# Substitutions at a nanobody's interface with an IrrE-like protein

The starting design is a 118-residue nanobody that rests all three CDR loops against the strands and loops of an IrrE N-terminal-like domain-containing protein from Weissella.

Target sequence: MEECYLDLIRDLYRKSDTELFLSEKLSSETPSFYDPIKNKAVINSNYHKKHGYIGFACIHELGHGENRNKFPFAIRPFNEYDGSDSAERAANEFAINAYLHHHFENGGRKNWKEVIDTYDIPYSLDYLVIELMNDRK

Starting nanobody: QVQLVESGGGLVQAGGSLRLSCAASGSTSSIIFMGWYRQAPGKERELVAAISFLFDSTYYADSVKGRFTISRDNAKNTVYLQMNSLKPEDTAVYYCAAIDLADRKLYWGQGTQVTVSS

The predicted pose of the binder on its target:
Amino acid sequence: MEECYLDLIRDLYRKSDTELFLSEKLSSETPSFYDPIKNKAVINSNYHKKHGYIGFACIHELGHGENRNKFPFAIRPFNEYDGSDSAERAANEFAINAYLHHHFENGGRKNWKEVIDTYDIPYSLDYLVIELMNDRK
Amino acid sequence: QVQLVESGGGLVQAGGSLRLSCAASGSTSSIIFMGWYRQAPGKERELVAAISFLFDSTYYADSVKGRFTISRDNAKNTVYLQMNSLKPEDTAVYYCAAIDLADRKLYWGQGTQVTVSS
Repeated sequence: MEECYLDLIRDLYRKSDTELFLSEKLSSETPSFYDPIKNKAVINSNYHKKHGYIGFACIHELGHGENRNKFPFAIRPFNEYDGSDSAERAANEFAINAYLHHHFENGGRKNWKEVIDTYDIPYSLDYLVIELMNDRK
Repeated sequence: QVQLVESGGGLVQAGGSLRLSCAASGSTSSIIFMGWYRQAPGKERELVAAISFLFDSTYYADSVKGRFTISRDNAKNTVYLQMNSLKPEDTAVYYCAAIDLADRKLYWGQGTQVTVSS
């Protein structure tokens, strides 16, 4: 994970009402999730050591918190391949838009593959990165 | 693969009480959320109460706050919904739900009818 976008994750959580909770106690097979009762993003470090994408997961679960009024009680575990549910798509869009904003603020080019590689975005979401990048003016 | 079995529904007069139970079986090790939804005829299914096993925190819909209590058996994957001061508008099929984080699926029970007569 690039150190410059670790600052992005920290800043996003500082500006939000959602608490980041890092767990080292859950099974490595338990994906990260958003707890809407406590408004907490629960990030399972054991899962992401095995499966990767901890940075994307942090922002994805924050997206559930930011979207909580539109999708009340949207309890979904992180899954980089589950883009069909409207709450999950909204969380993925939130994360990708945050990375795109950061990428272009730092002089990045309009190159979707560069964005995916820079921010370690799951390749299964390449279609969404392309779509959201093309929607920018 | 999680199976949910509800029990405790029935017919009750307004002002009365019922206690619903939901037992989860099968591959239950990654179930961290359980809750109760209800569906009245012609209406969409709505969340009534939920409990997080990780934080022992509870959620209640505004329409049931102070009247319904969700709880769990610490030794089992069983949740209870204590329903007090029942009203005719509480009449619905009540569904137990669980989220298995490992397979990322929302599981439903078969439903139990609660009927509140005036």

Numbering is sequential along each chain, with no antibody scheme. In CDR2, F55 lies among target F21, D35, K38, K40 and V42, and S52 hydrogen-bonds to target D35. Binder I32, F33 and L101 gather around the target's own F33, while binder L47, A50 and I99 cover target F73 and I75.

All structures and binding changes here are computed, and none has been checked by measurement. Each step modifies the incumbent, the best design so far, and is compared with it.

## A50→D and I99→T

Does this variant gain or lose affinity? It is predicted to lose affinity, so the starting design stays. A50 in CDR2 lies against target F73, and I99 in CDR3 against target I75. The variant cannot be placed reliably. Polar groups plausibly suit this greasy patch poorly, but neither substitution can be blamed alone.

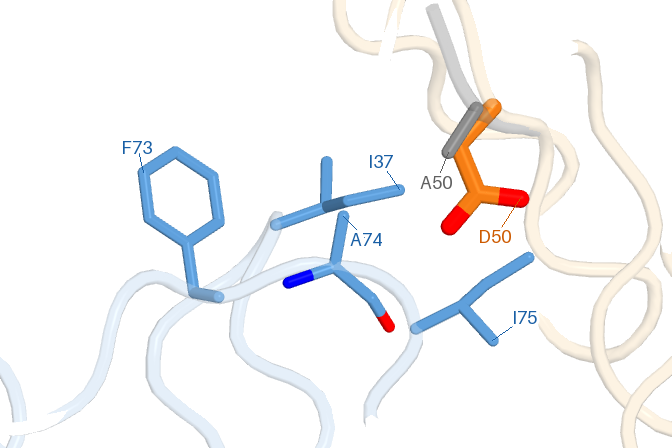
A50→D is shown near target I37, F73 and I75, with the old side chain gray, the new one orange and target residues blue. The close-ups each come from a single predicted structure, whose polar contacts are dashed; the text counts only contacts that most of the models share.

## I32→M and L106→R

What effect should this pair have on binding? It is expected to enhance binding, and both substitutions are kept. In CDR1, M32 meets target F33 as isoleucine does. In CDR3, L106 has no lasting contact, whereas R106 grazes target P77. Methionine's flexibility or arginine's reach might help, though such a small change in contacts settles little.

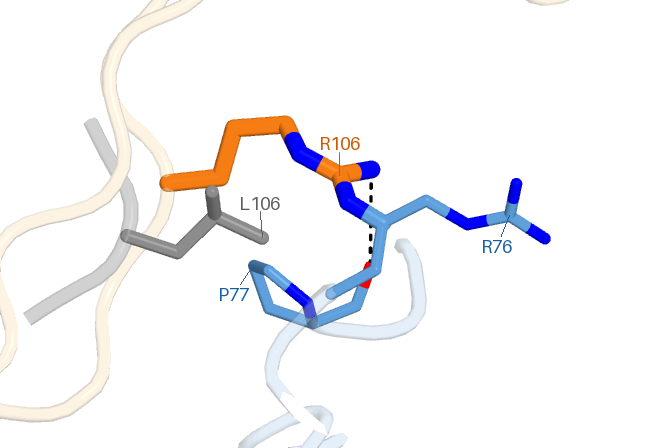
L106→R is shown beside target R76 and P77.

## M32→I and K105→H

Is this a favorable change for binding? No, it is predicted to be unfavorable, and the incumbent stands. Restored I32 still meets target F33. In CDR3, H105 brushes target E80 where lysine has no steady partner, and binder F33 gains contact with target I37. These added contacts do not explain the decline, although both steps at position 32 are consistent with a preference for methionine.

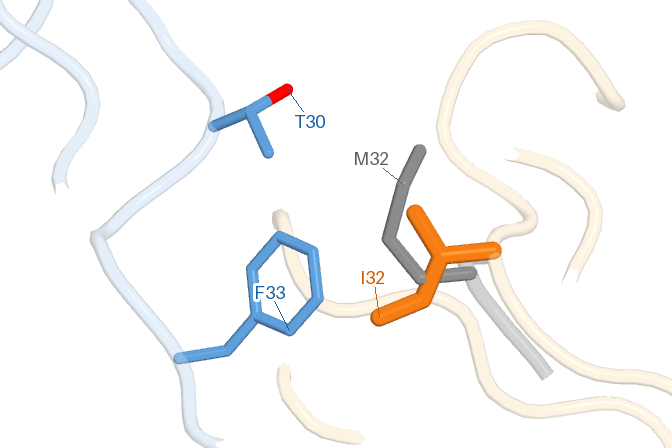
M32→I is shown with target T30 and F33.

## S52→K and L54→V

Do these CDR2 substitutions disrupt association? Yes, modelled association is severely disrupted, and both are dropped. In the incumbent, S52 hydrogen-bonds to target D35, and L54 nestles against target F21, F33 and V42. No dependable arrangement emerges for the variant. Lysine may be too long for serine's place despite complementing aspartate's charge, and valine may fall short of the surface leucine covers.

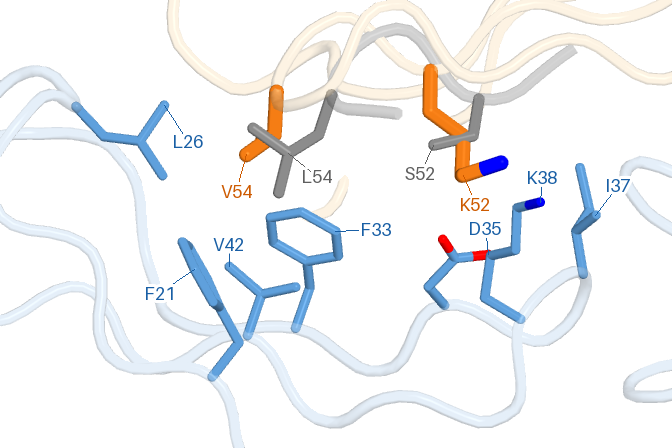
S52→K and L54→V are shown among target F21, F33, D35 and V42.

## I31→V and K105→R

Does this pair leave binding intact? Yes, and it improves predicted binding, giving a new incumbent. Neither position 31 in CDR1 nor 105 in CDR3 holds a steady target contact before or after. Both substitutions are conservative, one trimming a branched side chain and the other retaining a positive charge. The contacts leave the gain unexplained.

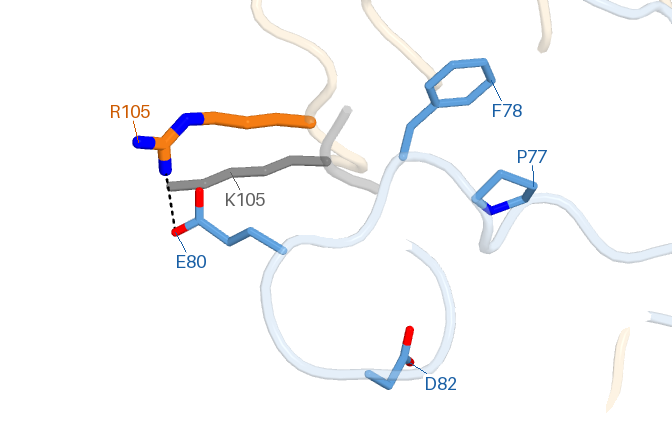
K105→R is shown with target P77, F78, E80 and D82.

## R104→I

Does affinity rise or fall with this CDR3 substitution? Computed affinity falls, so arginine stays. R104 forms a salt bridge with target E88, whereas I104 leans on target N79, and binder L101 loses its contact with target P31. A short hydrocarbon side chain is probably a poor exchange for a long, charged one beside this acidic stretch.

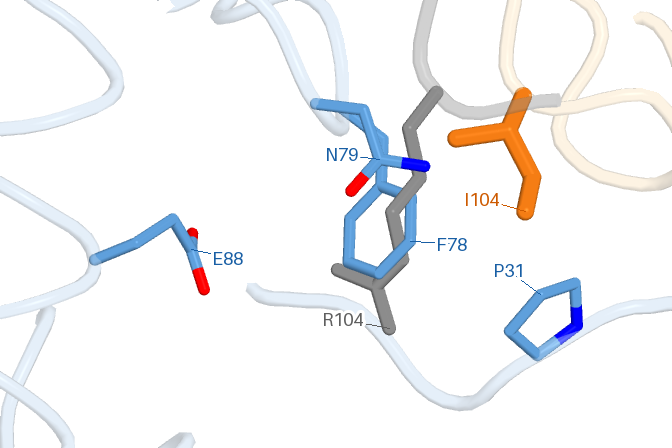
R104→I is shown with target P31, F78, N79 and E88.

## I99→Q

What is the expected effect of glutamine here? It is expected to make little difference to binding, and I99 is retained. Isoleucine touches target I75 and F78, while glutamine keeps only F78. Its methylene groups may supply enough nonpolar surface, suggesting that this CDR3 position tolerates some polarity.

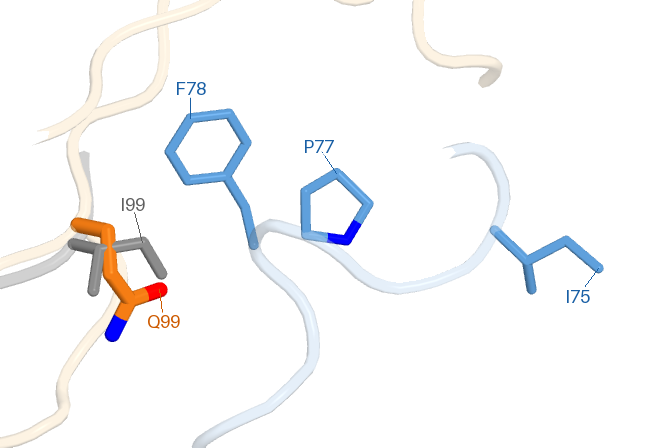
I99→Q is shown beside target I75, P77 and F78.

## F55→Y, Y59→F and A102→I

Do these substitutions favor binding? No, the prediction is strongly unfavorable, and none is kept. In the incumbent's CDR2, F55 fills its site between target F21, D35, K38, K40 and V42, and Y59 lies against target I37 and F73. A102 in CDR3 skims target E29 and P31.

The variant's placement is too uncertain to give new contacts. An added hydroxyl might crowd the site at 55, but the hydroxyl removed at 59 or the bulk added at 102 could also matter.

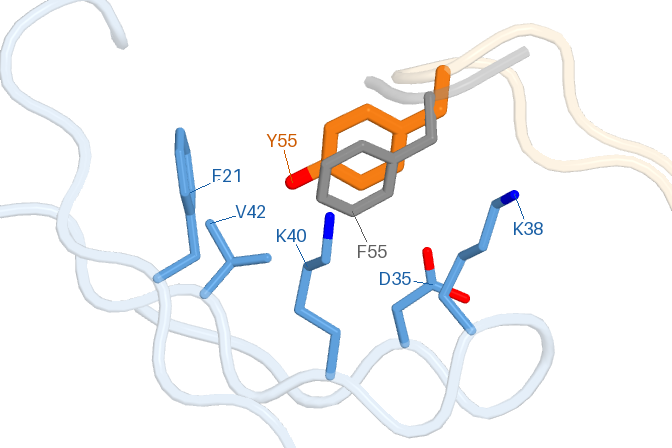
F55→Y is shown among target F21, D35, K38, K40 and V42.

## S57→A

Does removing this CDR2 hydroxyl disrupt association? No, it is predicted to promote association, and A57 joins the incumbent. Serine contacts target K38, while alanine contacts both I37 and K38. Binder S30 also comes against target T30. A plain methyl group probably sits better beside isoleucine and the hydrocarbon stem of lysine. Since it is made alone, this substitution earns the credit.

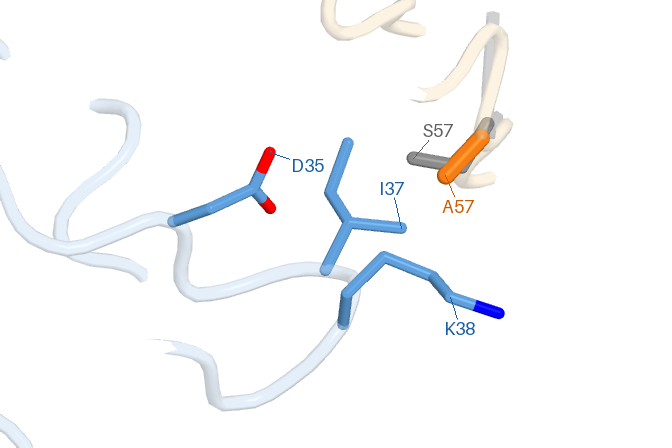
S57→A is shown with target D35, I37 and K38.

## D103→E

Does binding survive a longer acidic side chain? Yes, predicted binding is essentially untouched, and D103 stays. Neither residue at this CDR3 position engages the target steadily, so an extra methylene with the same charge presumably has little to act on.

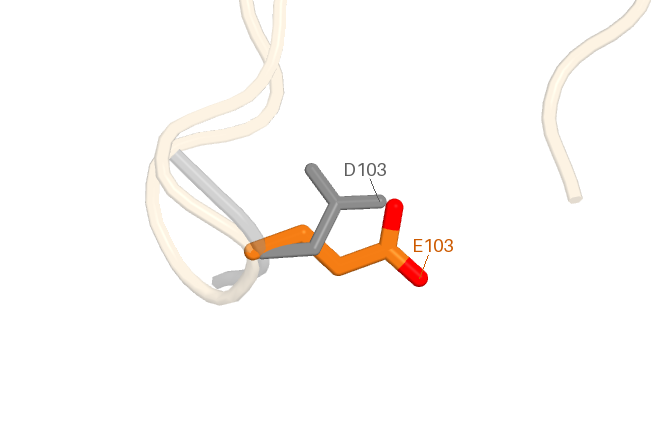
D103→E is shown with no target residue close enough to draw.

## S29→D

Does this CDR1 variant gain or lose affinity? Neither: modelled affinity is about the same, and the incumbent remains. Serine and aspartate each only graze target T30, which suggests a peripheral position able to accept a charge.

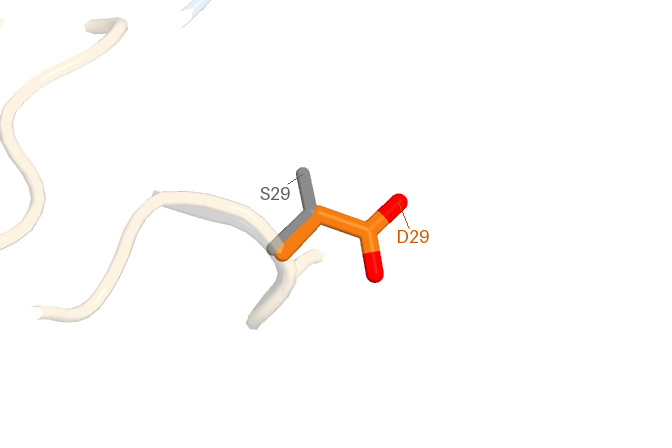
S29→D is shown without target residues, none being near enough to draw.

## S29→D, F53→L and L101→Y

How should this combination affect binding? It is expected to enhance binding, and all three substitutions carry forward. Position 29 still just brushes target T30, and position 53 in CDR2 has no stable contact either way.

In CDR3, L101 lies against target T30 and F33. Y101 keeps F33, reaches target F78 and hydrogen-bonds to the backbone of target R76. Binder M32, F33 and I99 also gain contacts with target T30, I37 and R76, respectively. Tyrosine, offering both an aromatic ring and a hydroxyl, is the likeliest contributor. S29→D is neutral alone, but a role for F53→L cannot be excluded.

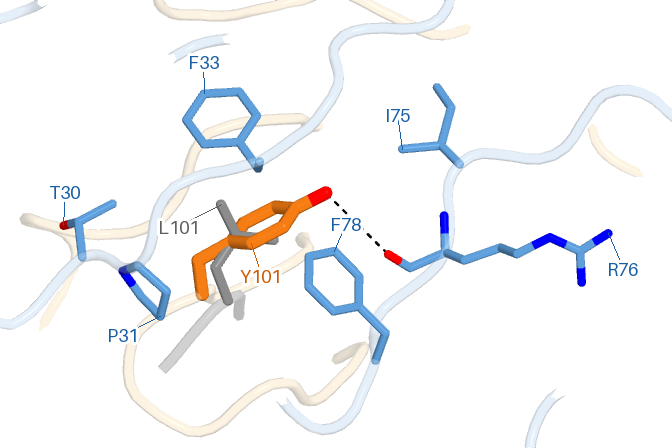
L101→Y is shown with target T30, F33, R76 and F78.

## F55→G and A102→L

Is this pair favorable for binding? No, it is computed to be highly unfavorable and is discarded. Glycine removes the ring that spans target F21, D35, K38, K40 and V42, while leucine adds bulk where A102 skims target E29 and P31. The variant has no trustworthy bound model. An emptied aromatic site is a plausible cause, though crowding at 102 may contribute.

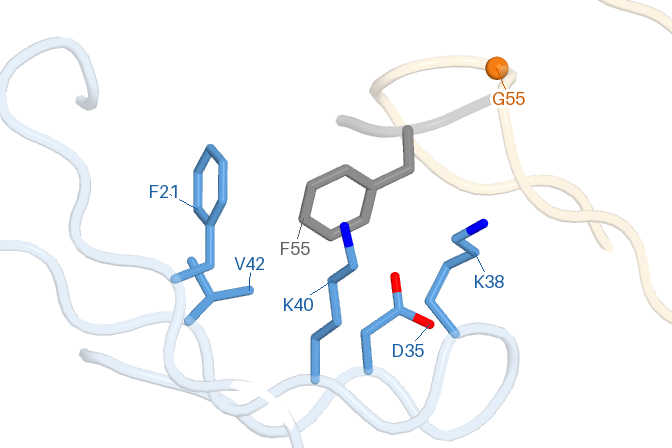
F55→G is shown near target F21, D35, K38, K40 and V42, with the variant laid onto the earlier design's pose.

## F55→D and R104→V

Is association disrupted by these substitutions? Yes, predicted association suffers greatly, and the incumbent holds. Aspartate would put a negative charge in F55's site, near target D35. Valine removes an arginine that now lies along target F78, N79 and E80, hydrogen-bonding to the F78 backbone and forming a salt bridge with E80. Either loss could be costly, and the variant cannot be positioned with confidence.

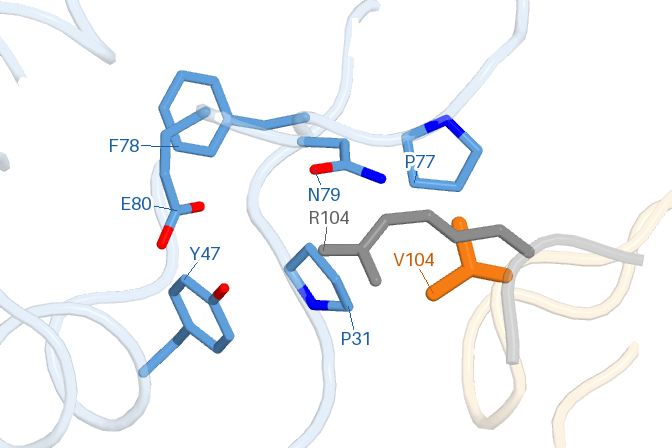
R104→V is shown with target P77, F78, N79 and E80.

## I51→W and I99→L

Does this pair leave binding intact? No, it impairs modelled binding and is set aside. Position 51 in CDR2 only grazes target I37 with either side chain. L99 keeps isoleucine's contacts with target I75 and R76 but loses P77. Since glutamine is tolerated at 99 in an earlier incumbent, bulky tryptophan may be disturbing CDR2, but the two effects are not separated.

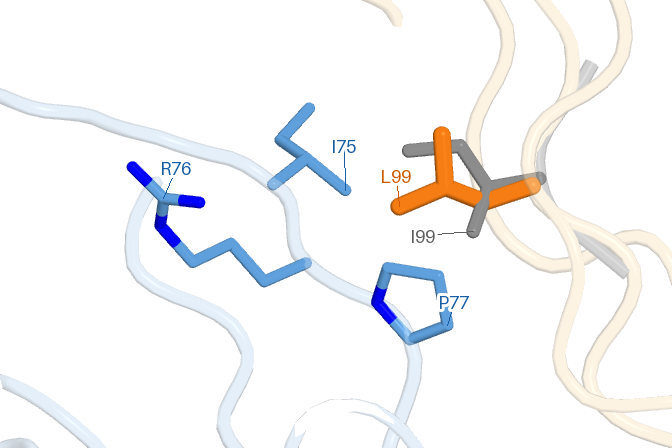
I99→L is shown beside target I75, R76 and P77.

## The resulting design

The best design overall carries S29→D, I31→V, I32→M, F53→L, S57→A, L101→Y, K105→R and L106→R. It is predicted to bind far better than the start, with a confidently modelled interface.

Final nanobody: QVQLVESGGGLVQAGGSLRLSCAASGSTDSVMFMGWYRQAPGKERELVAAISLLFDATYYADSVKGRFTISRDNAKNTVYLQMNSLKPEDTAVYYCAAIDYADRRRYWGQGTQVTVSS

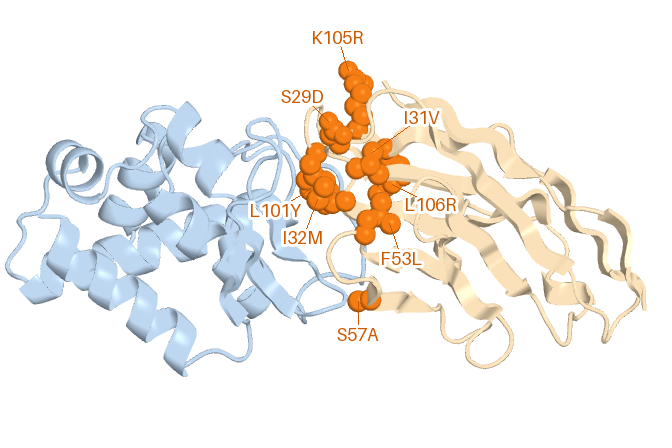
The whole complex is shown with the target pale blue, the binder pale orange and side chains that differ from the start as orange spheres.

## What this target wants

In CDR2, the predictions favor phenylalanine at 55 and leucine at 54 against target F21 and V42, a small hydrogen-bonding serine at 52 for target D35, and alanine at 57 beside target I37 and K38. Binder Y59 and framework L47 supply cover for target F73.

Around target F33, the favored design places hydrophobic M32 and the binder's aromatic F33 and Y101. Along the target loop from I75 to E80, it combines nonpolar contact from I99 with hydrogen bonds to the target backbone from Y101, R104 and R106. Position 104 appears to want a long, positive side chain that reaches nearby acids, while 29 and 103 tolerate the substitutions tried.

The predictions argue against replacing R104 with a branched hydrocarbon. They also caution against replacing F55, enlarging S52 while shortening L54, making 50 and 99 polar together, or pairing tryptophan at 51 with leucine at 99, although these warnings all rest on combined substitutions.